The target is a DUF3572 domain-containing protein from unclassified Rhodospirillaceae.

Target sequence: MPFLHLPTKTQRDEAETLALNIASFLFSEDERLATFLGTTGIDGSDLKRTLATTDVQIGILEYLLSREDFLLEFCELNNIDPEYPKTAATILSGERPNW

Starting nanobody binder, numbered sequentially rather than by an antibody scheme: QVQLQESGGGLVQAGGSLRLSCAASGSDISDDIAGWYRQAPGKQREFVAISNSDIGHEAGSVKGRFTISRDNAKNTVYLQMNSLEPEDTAVYYCNVLEDSSIYWGQGTQVTVSA

Computed backbone of the complex, before any changes:
């Protein structure tokens, strides 16, 4: 990788946008929501306060990455490169992209 | 237990505007995550907008044209829809996440003619 030890504000904003799009996908069906909460251990009653936090958004991205079926469905619906959610999780973590 | 009722749909010409309302009863939704989704015939349901008390976020396909908002005194969530296009034609649904459960309205039809 030829550049960037730290993400730009634009890259962070785009990664947050993706995490919120994924959350909206998960929150659109009861089974998706229930499986997400059960797998991640996130307290559903706290989501109203924590959705905007970086930790929850990273958790959402990493959860989608663990569910290839949801990952491919989400990316097809949104015309997104299936490799981008991993990059977005790295960006939100504040870690250098692993490239 | 929360009950949701959408209103404000209808027939509008391209370039027009509509405001959808999602009125809640049975529970206070002021701090709940709320969202707008739409489904066109033969298509999967599509995310349109999501909000909580801190943020409002709209899908990329409608960003800049649609805005989610809320009026907590009326226990209501809104979707302001501007610059409507025929591709926006769908049944629009609101939902609310309350205590780890999703509650849906019955939907309101929006039809945008060319």
């Amino acid at each position: 990788m030829p550049f960037l030890h730290l993400p730009t504000k634009t890259q962070r904003d785009e990664a947050e946008t993706l995490a919120l799009n994924i959350a909206s996908f998960l929150f659109s069906e009861d089974e998706r929501l229930a499986t997400f909460l059960g797998t991640t251990g996130i307290d559903g009653s706290d989501l109203k306060r924590t959705l905007a936090t970086t930790d929850v958004q990273i958790g959402i991205l990493e959860y989608l990455l663990s569910r290839e079926d949801f990952l491919l469905e989400f990316c097809e619906l949104n015309n997104i490169d299936p490799e981008y959610p991993k990059t977005a999780a790295t960006i939100l973590s504040g870690e250098r992209p692993n490239w | 237990q929360v009950q949701l009722q959408e209103s404000g749909g209808g027939l509008v010409q391209a370039g027009g505007s509509l405001r959808l309302s999602c009125a809640a009863s049975g529970s206070d939704i002021s701090d709940d995550i709320a969202g707008w989704y739409r489904q066109a015939p033969g298509k999967q349901r599509e995310f349109v907008a999501i909000s909580n008390s801190d943020i409002g976020h709209e899908a990329g396909s409608v960003k800049g044209r649609f805005t989610i908002s809320r009026d907590n005194a009326k226990n209501t969530v809104y979707l302001q829809m501007n610059s409507l296009e025929p591709e926006d034609t769908a049944v629009y649904y609101c939902n609310v996440l309350e205590d780890s459960s999703i509650y849906w309205g019955q939907g309101t039809q929006v039809t945008v003619s060319a």

All structures and binding effects described here are predicted, not measured.

## Variant 1

Following the edits Asp99 to His and Ser100 to Leu in CDR3, the binder is predicted to bind less tightly than the starting design. Leu100 gains packing against target Leu37 and Gly44, while His99 loses a faint contact with target Ser45. These changes do not readily explain the decline, and the starting design remains the current lead.

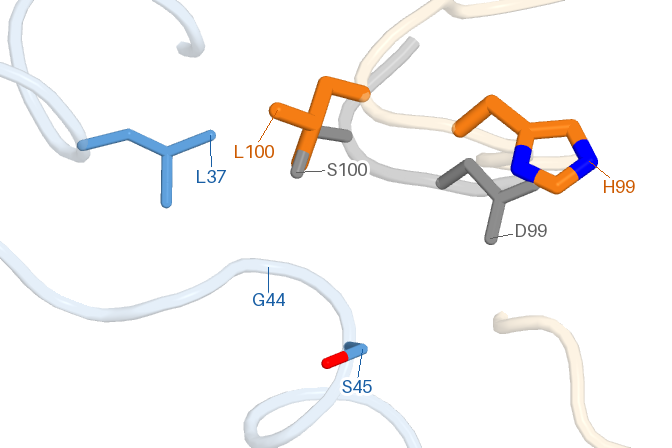
Asp99 to His and Ser100 to Leu near target Leu37, Gly44 and Ser45, with old side chains gray, new ones orange and target residues blue. Only one of the repeated predictions is pictured each time, with dashes for its possible hydrogen bonds; a bond that most other predictions lack is treated as absent in the text.

## Variant 2

Combining Asp32 to Tyr in CDR1 with Ile102 to Lys in CDR3 strongly disfavors predicted binding. No reliable complex emerges. In the current lead, Asp32 only grazes target Lys48, whereas Ile102 rests against target Phe27, Glu29 and Leu33, a largely nonpolar patch that may tolerate charge poorly.

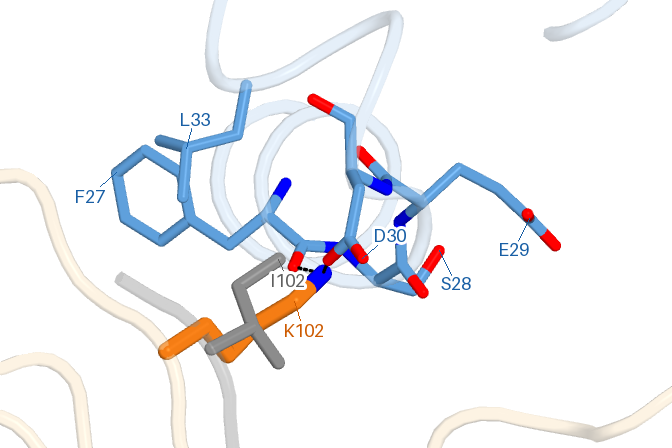
Ile102 to Lys near target Phe27, Glu29 and Leu33.

## Variant 3

For His57 to Ile in CDR2 with Ile102 to Val, the predicted outcome is a large loss of affinity. The binder's placement becomes uncertain. Isoleucine cannot reproduce the hydrogen bond from His57 to target Asn21, and valine offers less surface to target Phe27 and Leu33, so either edit could be responsible.

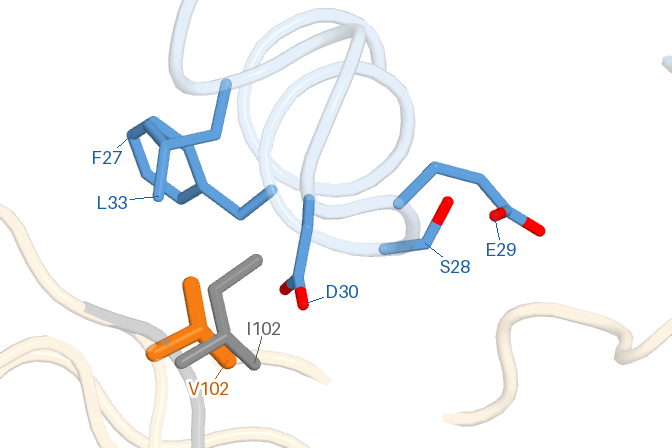
Ile102 to Val near target Phe27, Glu29 and Leu33.

## Variant 4

With Asp32 to Gln and Ile102 to Glu, the modelled interaction is severely undermined. There is no dependable structure to inspect, but Glu102 would replace hydrophobic packing with a negative charge near target Glu29, a plausible source of repulsion.

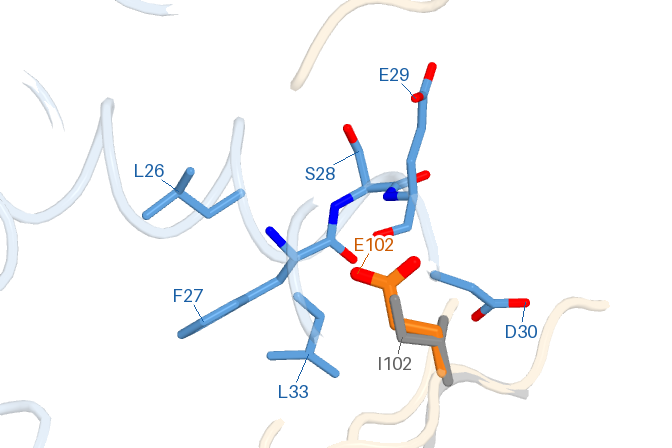
Ile102 to Glu, overlaid on the earlier design's pose, near target Phe27, Glu29 and Leu33.

## Variant 5

Applied to CDR2, Ile55 to Tyr and His57 to Ile are predicted to be highly detrimental to binding. In the current lead, Ile55 contacts target Leu20 and Ala52, and His57 lies against target Thr17 and Leu20 while bonding to Asn21. Added bulk and the loss of that bond may explain why no convincing complex forms.

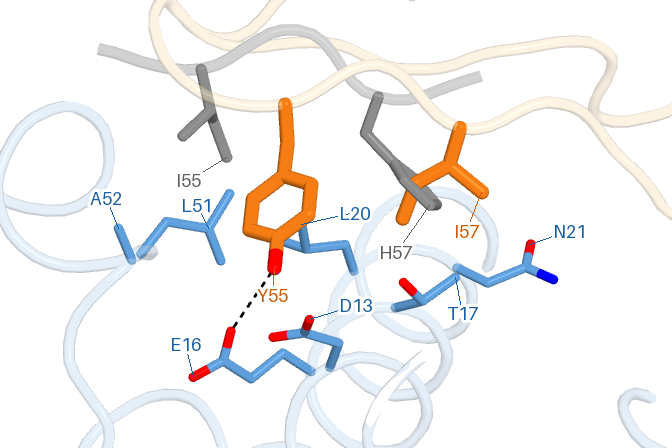
Ile55 to Tyr and His57 to Ile near target Thr17, Leu20, Asn21 and Ala52.

## Variant 6

With Asn95 to Ser and Leu97 to Asn in CDR3, computed binding is likely far worse than that of the current lead. The variant cannot be placed reliably. Serine may be too short to keep Asn95's hydrogen bond to the target Phe27 backbone, and polar asparagine probably replaces Leu97 poorly against target Phe27 and Leu33.

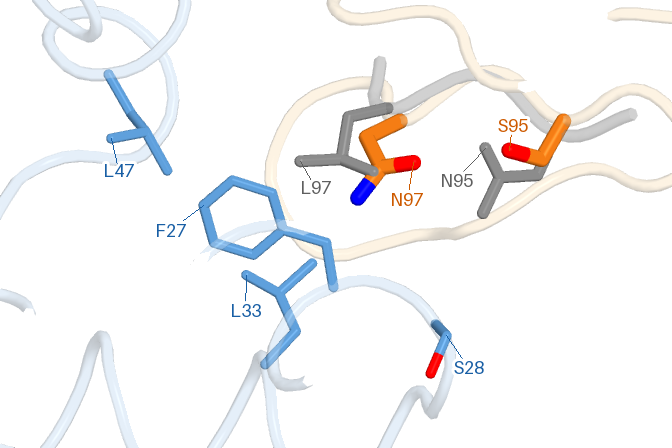
Asn95 to Ser and Leu97 to Asn near target Phe27 and Leu33.

## Variant 7

Following Ile50 to Leu in CDR2 and Ile102 to Asp, the binder is expected to bind far less tightly. Its position on the target is unresolved. Both isoleucines normally contact target Phe27, and altered branching at one site or a short acid at the other could disrupt that packing.

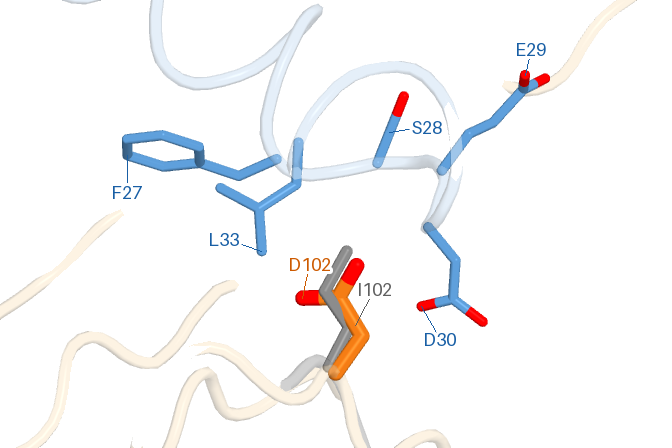
Ile102 to Asp, overlaid on the earlier design's pose, near target Phe27, Glu29 and Leu33.

## Variant 8

Pairing Asp32 to Gly with Ser100 to Asn has a roughly neutral influence on predicted binding. Position 32 still only brushes target Lys48. Asn100 turns serine's glancing contacts into packing against target Leu37 and a hydrogen bond to the target Gly44 backbone, without evident net benefit. Neither edit is kept.

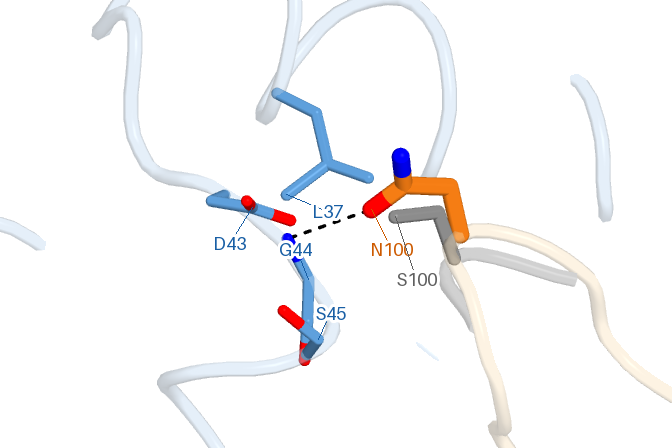
Ser100 to Asn near target Leu37 and Gly44.

## Variant 9

For Ser100 to Gly with Ile102 to Pro, the prediction is a large loss of affinity. No trustworthy binding mode appears. Besides removing isoleucine from the patch around target Phe27, the edits may reshape CDR3, since glycine loosens a backbone and proline constrains it.

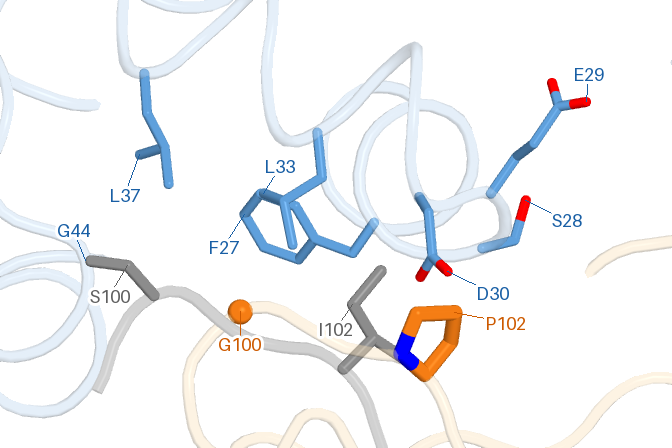
Ser100 to Gly and Ile102 to Pro near target Phe27, Leu33 and Leu37.

## Variant 10

Owing to Ile33 to Leu in CDR1 and Ser100 to Ile, the modelled interaction is weakened. Leu33 retains contact with target Phe27 and Leu51 but loses Leu47 and Lys48, suggesting that shape matters here as well as hydrophobicity. Ile100 only skims the target. Elsewhere, binder Leu97 loses its packing with target Leu33, as does binder Ile102 with target Glu29.

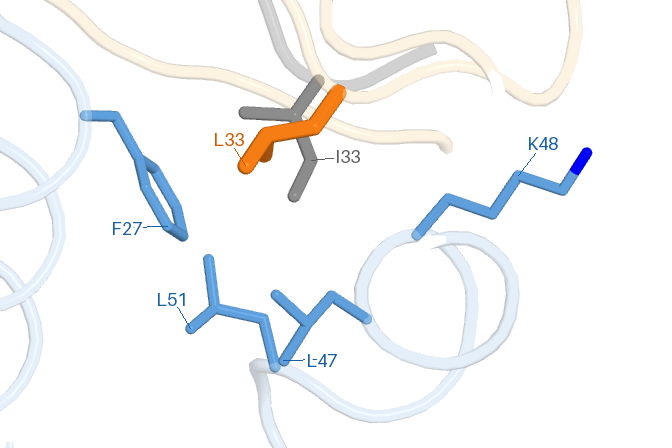
Ile33 to Leu near target Phe27, Leu47, Lys48 and Leu51.

## Variant 11

Applied together, Asp32 to Glu in CDR1 and Ser53 to Ile in CDR2 are predicted to benefit binding. Glu32 forms a salt bridge with target Lys48, probably because its extra methylene extends its reach. Binder Asp31 also gains salt bridges to target Lys48 and Arg49. Ile53 grazes target Lys48, where serine had no lasting contact. Charge pairing is a plausible cause, although neither edit is tested alone. Both carry forward into the new current lead.

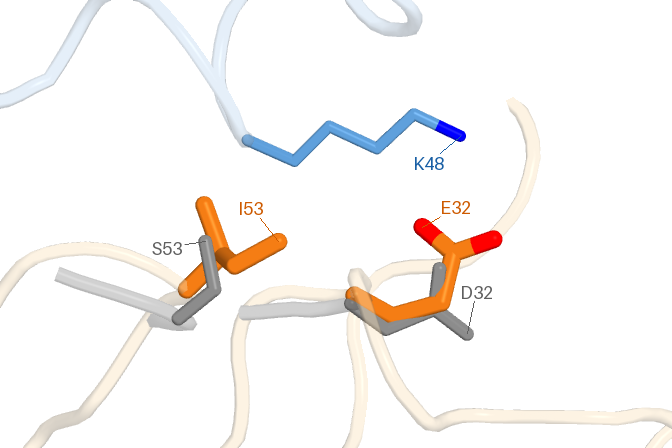
Asp32 to Glu and Ser53 to Ile near target Lys48.

## Variant 12

With Ile55 to Tyr and His57 to Phe, computed binding is likely far worse than that of the current lead. Tyr55 trades target Leu20 and Leu51 for Ala52. Phe57 keeps target Leu20 but loses Thr17 and the hydrogen bond to Asn21, suggesting that a ring without polar atoms cannot replace histidine. Binder Asp31 also loses its bridge to target Arg49.

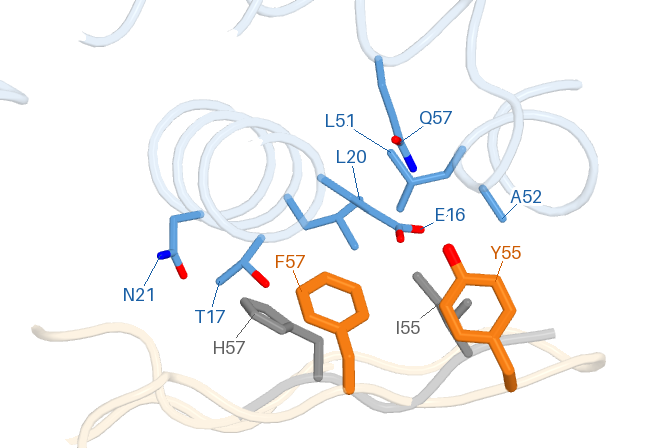
Ile55 to Tyr and His57 to Phe near target Leu20, Asn21, Leu51 and Ala52.

## Variant 13

Following Ile33 to His and Ile53 to Arg, the binder is predicted to bind far less tightly. Its placement is unreliable. Histidine brings polarity to a site facing target Phe27, Leu47 and Leu51, while arginine may be repelled by target Lys48 and Arg49.

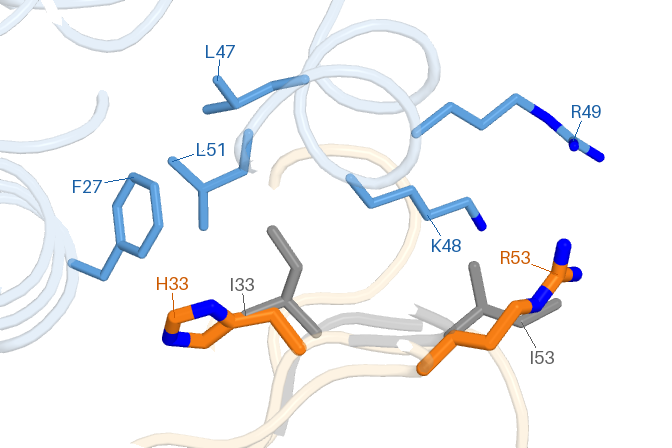
Ile33 to His and Ile53 to Arg near target Phe27, Leu47, Lys48 and Arg49.

## Variant 14

Combining Asp31 to Arg in CDR1 with Ile55 to Tyr disfavors predicted binding. The charge reversal removes Asp31's salt bridges to target Lys48 and Arg49, and Tyr55 keeps target Leu20 but exchanges Leu51 for Ala52. New contacts from binder Leu97 to target Leu47 and from binder Ser100 to target Gly44 apparently do not compensate.

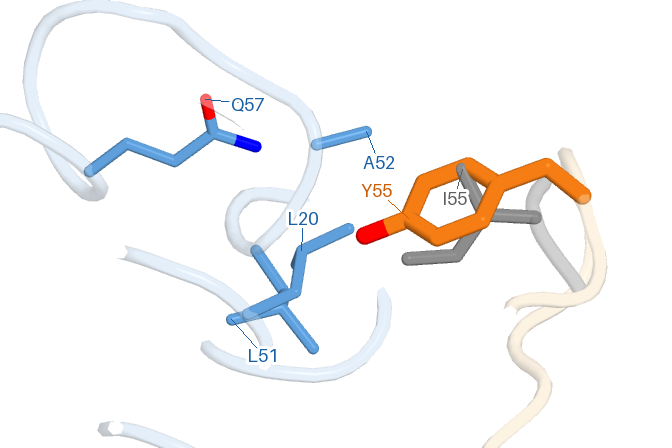
Ile55 to Tyr near target Leu20, Leu51 and Ala52.

## Variant 15

For Glu32 to Gly with Ile33 to Phe, the predicted outcome is a loss of affinity. Glycine gives up the salt bridge to target Lys48, and Phe33 keeps only target Leu51 among isoleucine's partners. The binder shifts, perhaps to accommodate the larger ring. Its framework Tyr37 rearranges its hydrogen bonds, and its Asp31 loses the bridge to target Arg49.

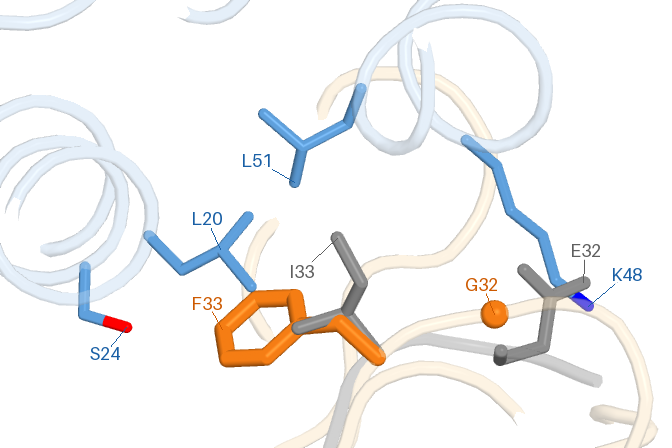
Glu32 to Gly and Ile33 to Phe near target Lys48 and Leu51, with the old binder overlaid on the new pose.

## Variant 16

With Ile50 to Ala in CDR2 and Ser101 to Gly in CDR3, the modelled interaction is severely undermined. No well-defined complex results. Ser101 only grazes target Leu33, so lost packing between binder Ile50 and target Phe27 seems the likelier cause, though added loop flexibility may contribute.

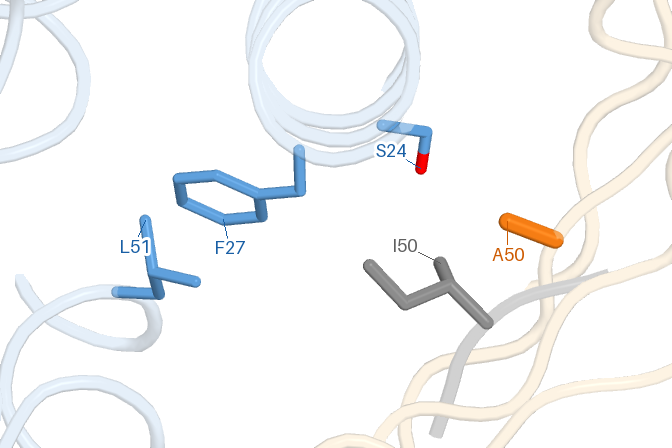
Ile50 to Ala near target Ser24, Phe27 and Leu51.

## Variant 17

Applied to CDR2, Asn52 to Ala and Glu58 to Tyr are predicted to benefit binding. Asn52 had packed against target Lys48 and hydrogen-bonded to its backbone, whereas Ala52 merely brushes target Leu51. Position 58 has no persistent target contact before or after, and binder Asp31 loses its salt bridges. The contacts do not explain the gain. Both edits are kept.

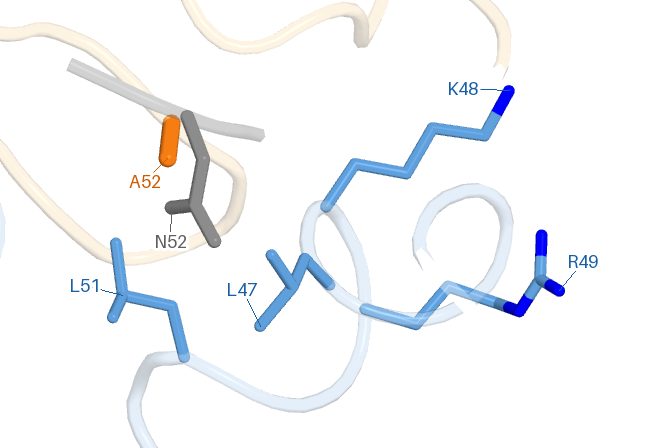
Asn52 to Ala near target Lys48 and Leu51.

## The final design and the target's preferences

Variant 17 is the best design overall and is predicted to bind far better than the start. It carries Asp32 to Glu, Asn52 to Ala, Ser53 to Ile and Glu58 to Tyr.

Final sequence: QVQLQESGGGLVQAGGSLRLSCAASGSDISDEIAGWYRQAPGKQREFVAISAIDIGHYAGSVKGRFTISRDNAKNTVYLQMNSLEPEDTAVYYCNVLEDSSIYWGQGTQVTVSA

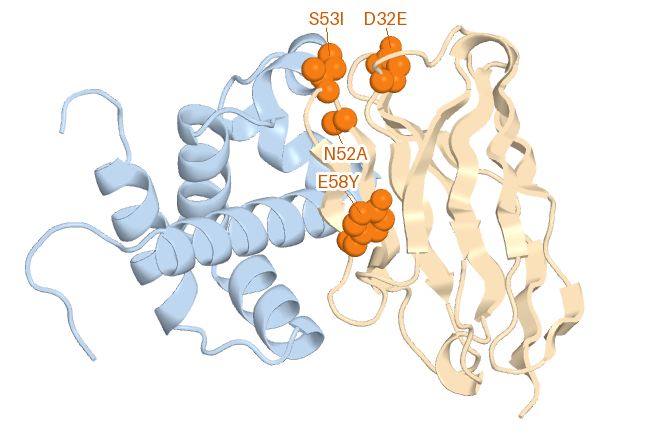
The final complex, with the target pale blue, the binder pale orange and side chains that differ from the start as orange spheres.

The predictions favor closely fitting aliphatic side chains around target Phe27, supplied by binder Ile33, Ile50, Leu97 and Ile102, with Ile55 covering target Leu20, Leu51 and Ala52. Hydrogen bonds border this core, from binder His57 to target Asn21 and from binder Tyr37 and Asn95 to the target backbone. Binder Phe47 and Trp104, never edited, lie against target Ser24 and Ser28.

Near target Lys48, the predictions favor an acid long enough to form a salt bridge, as binder Glu32 does, while the bridges from binder Asp31 appear dispensable. The binder's Ala52, Tyr58 and Ile53, which ends up against target Arg49, belong to favored pairs, but their individual contributions are unknown.

The disfavored variants put charge, proline or a smaller side chain at binder position 102, replace His57 with a nonpolar residue, reshape Ile33 or Ile50, or make position 97 polar. Others place tyrosine at 55, or arginine near target Lys48 and Arg49. Because every edit comes with a partner, these preferences remain inferences.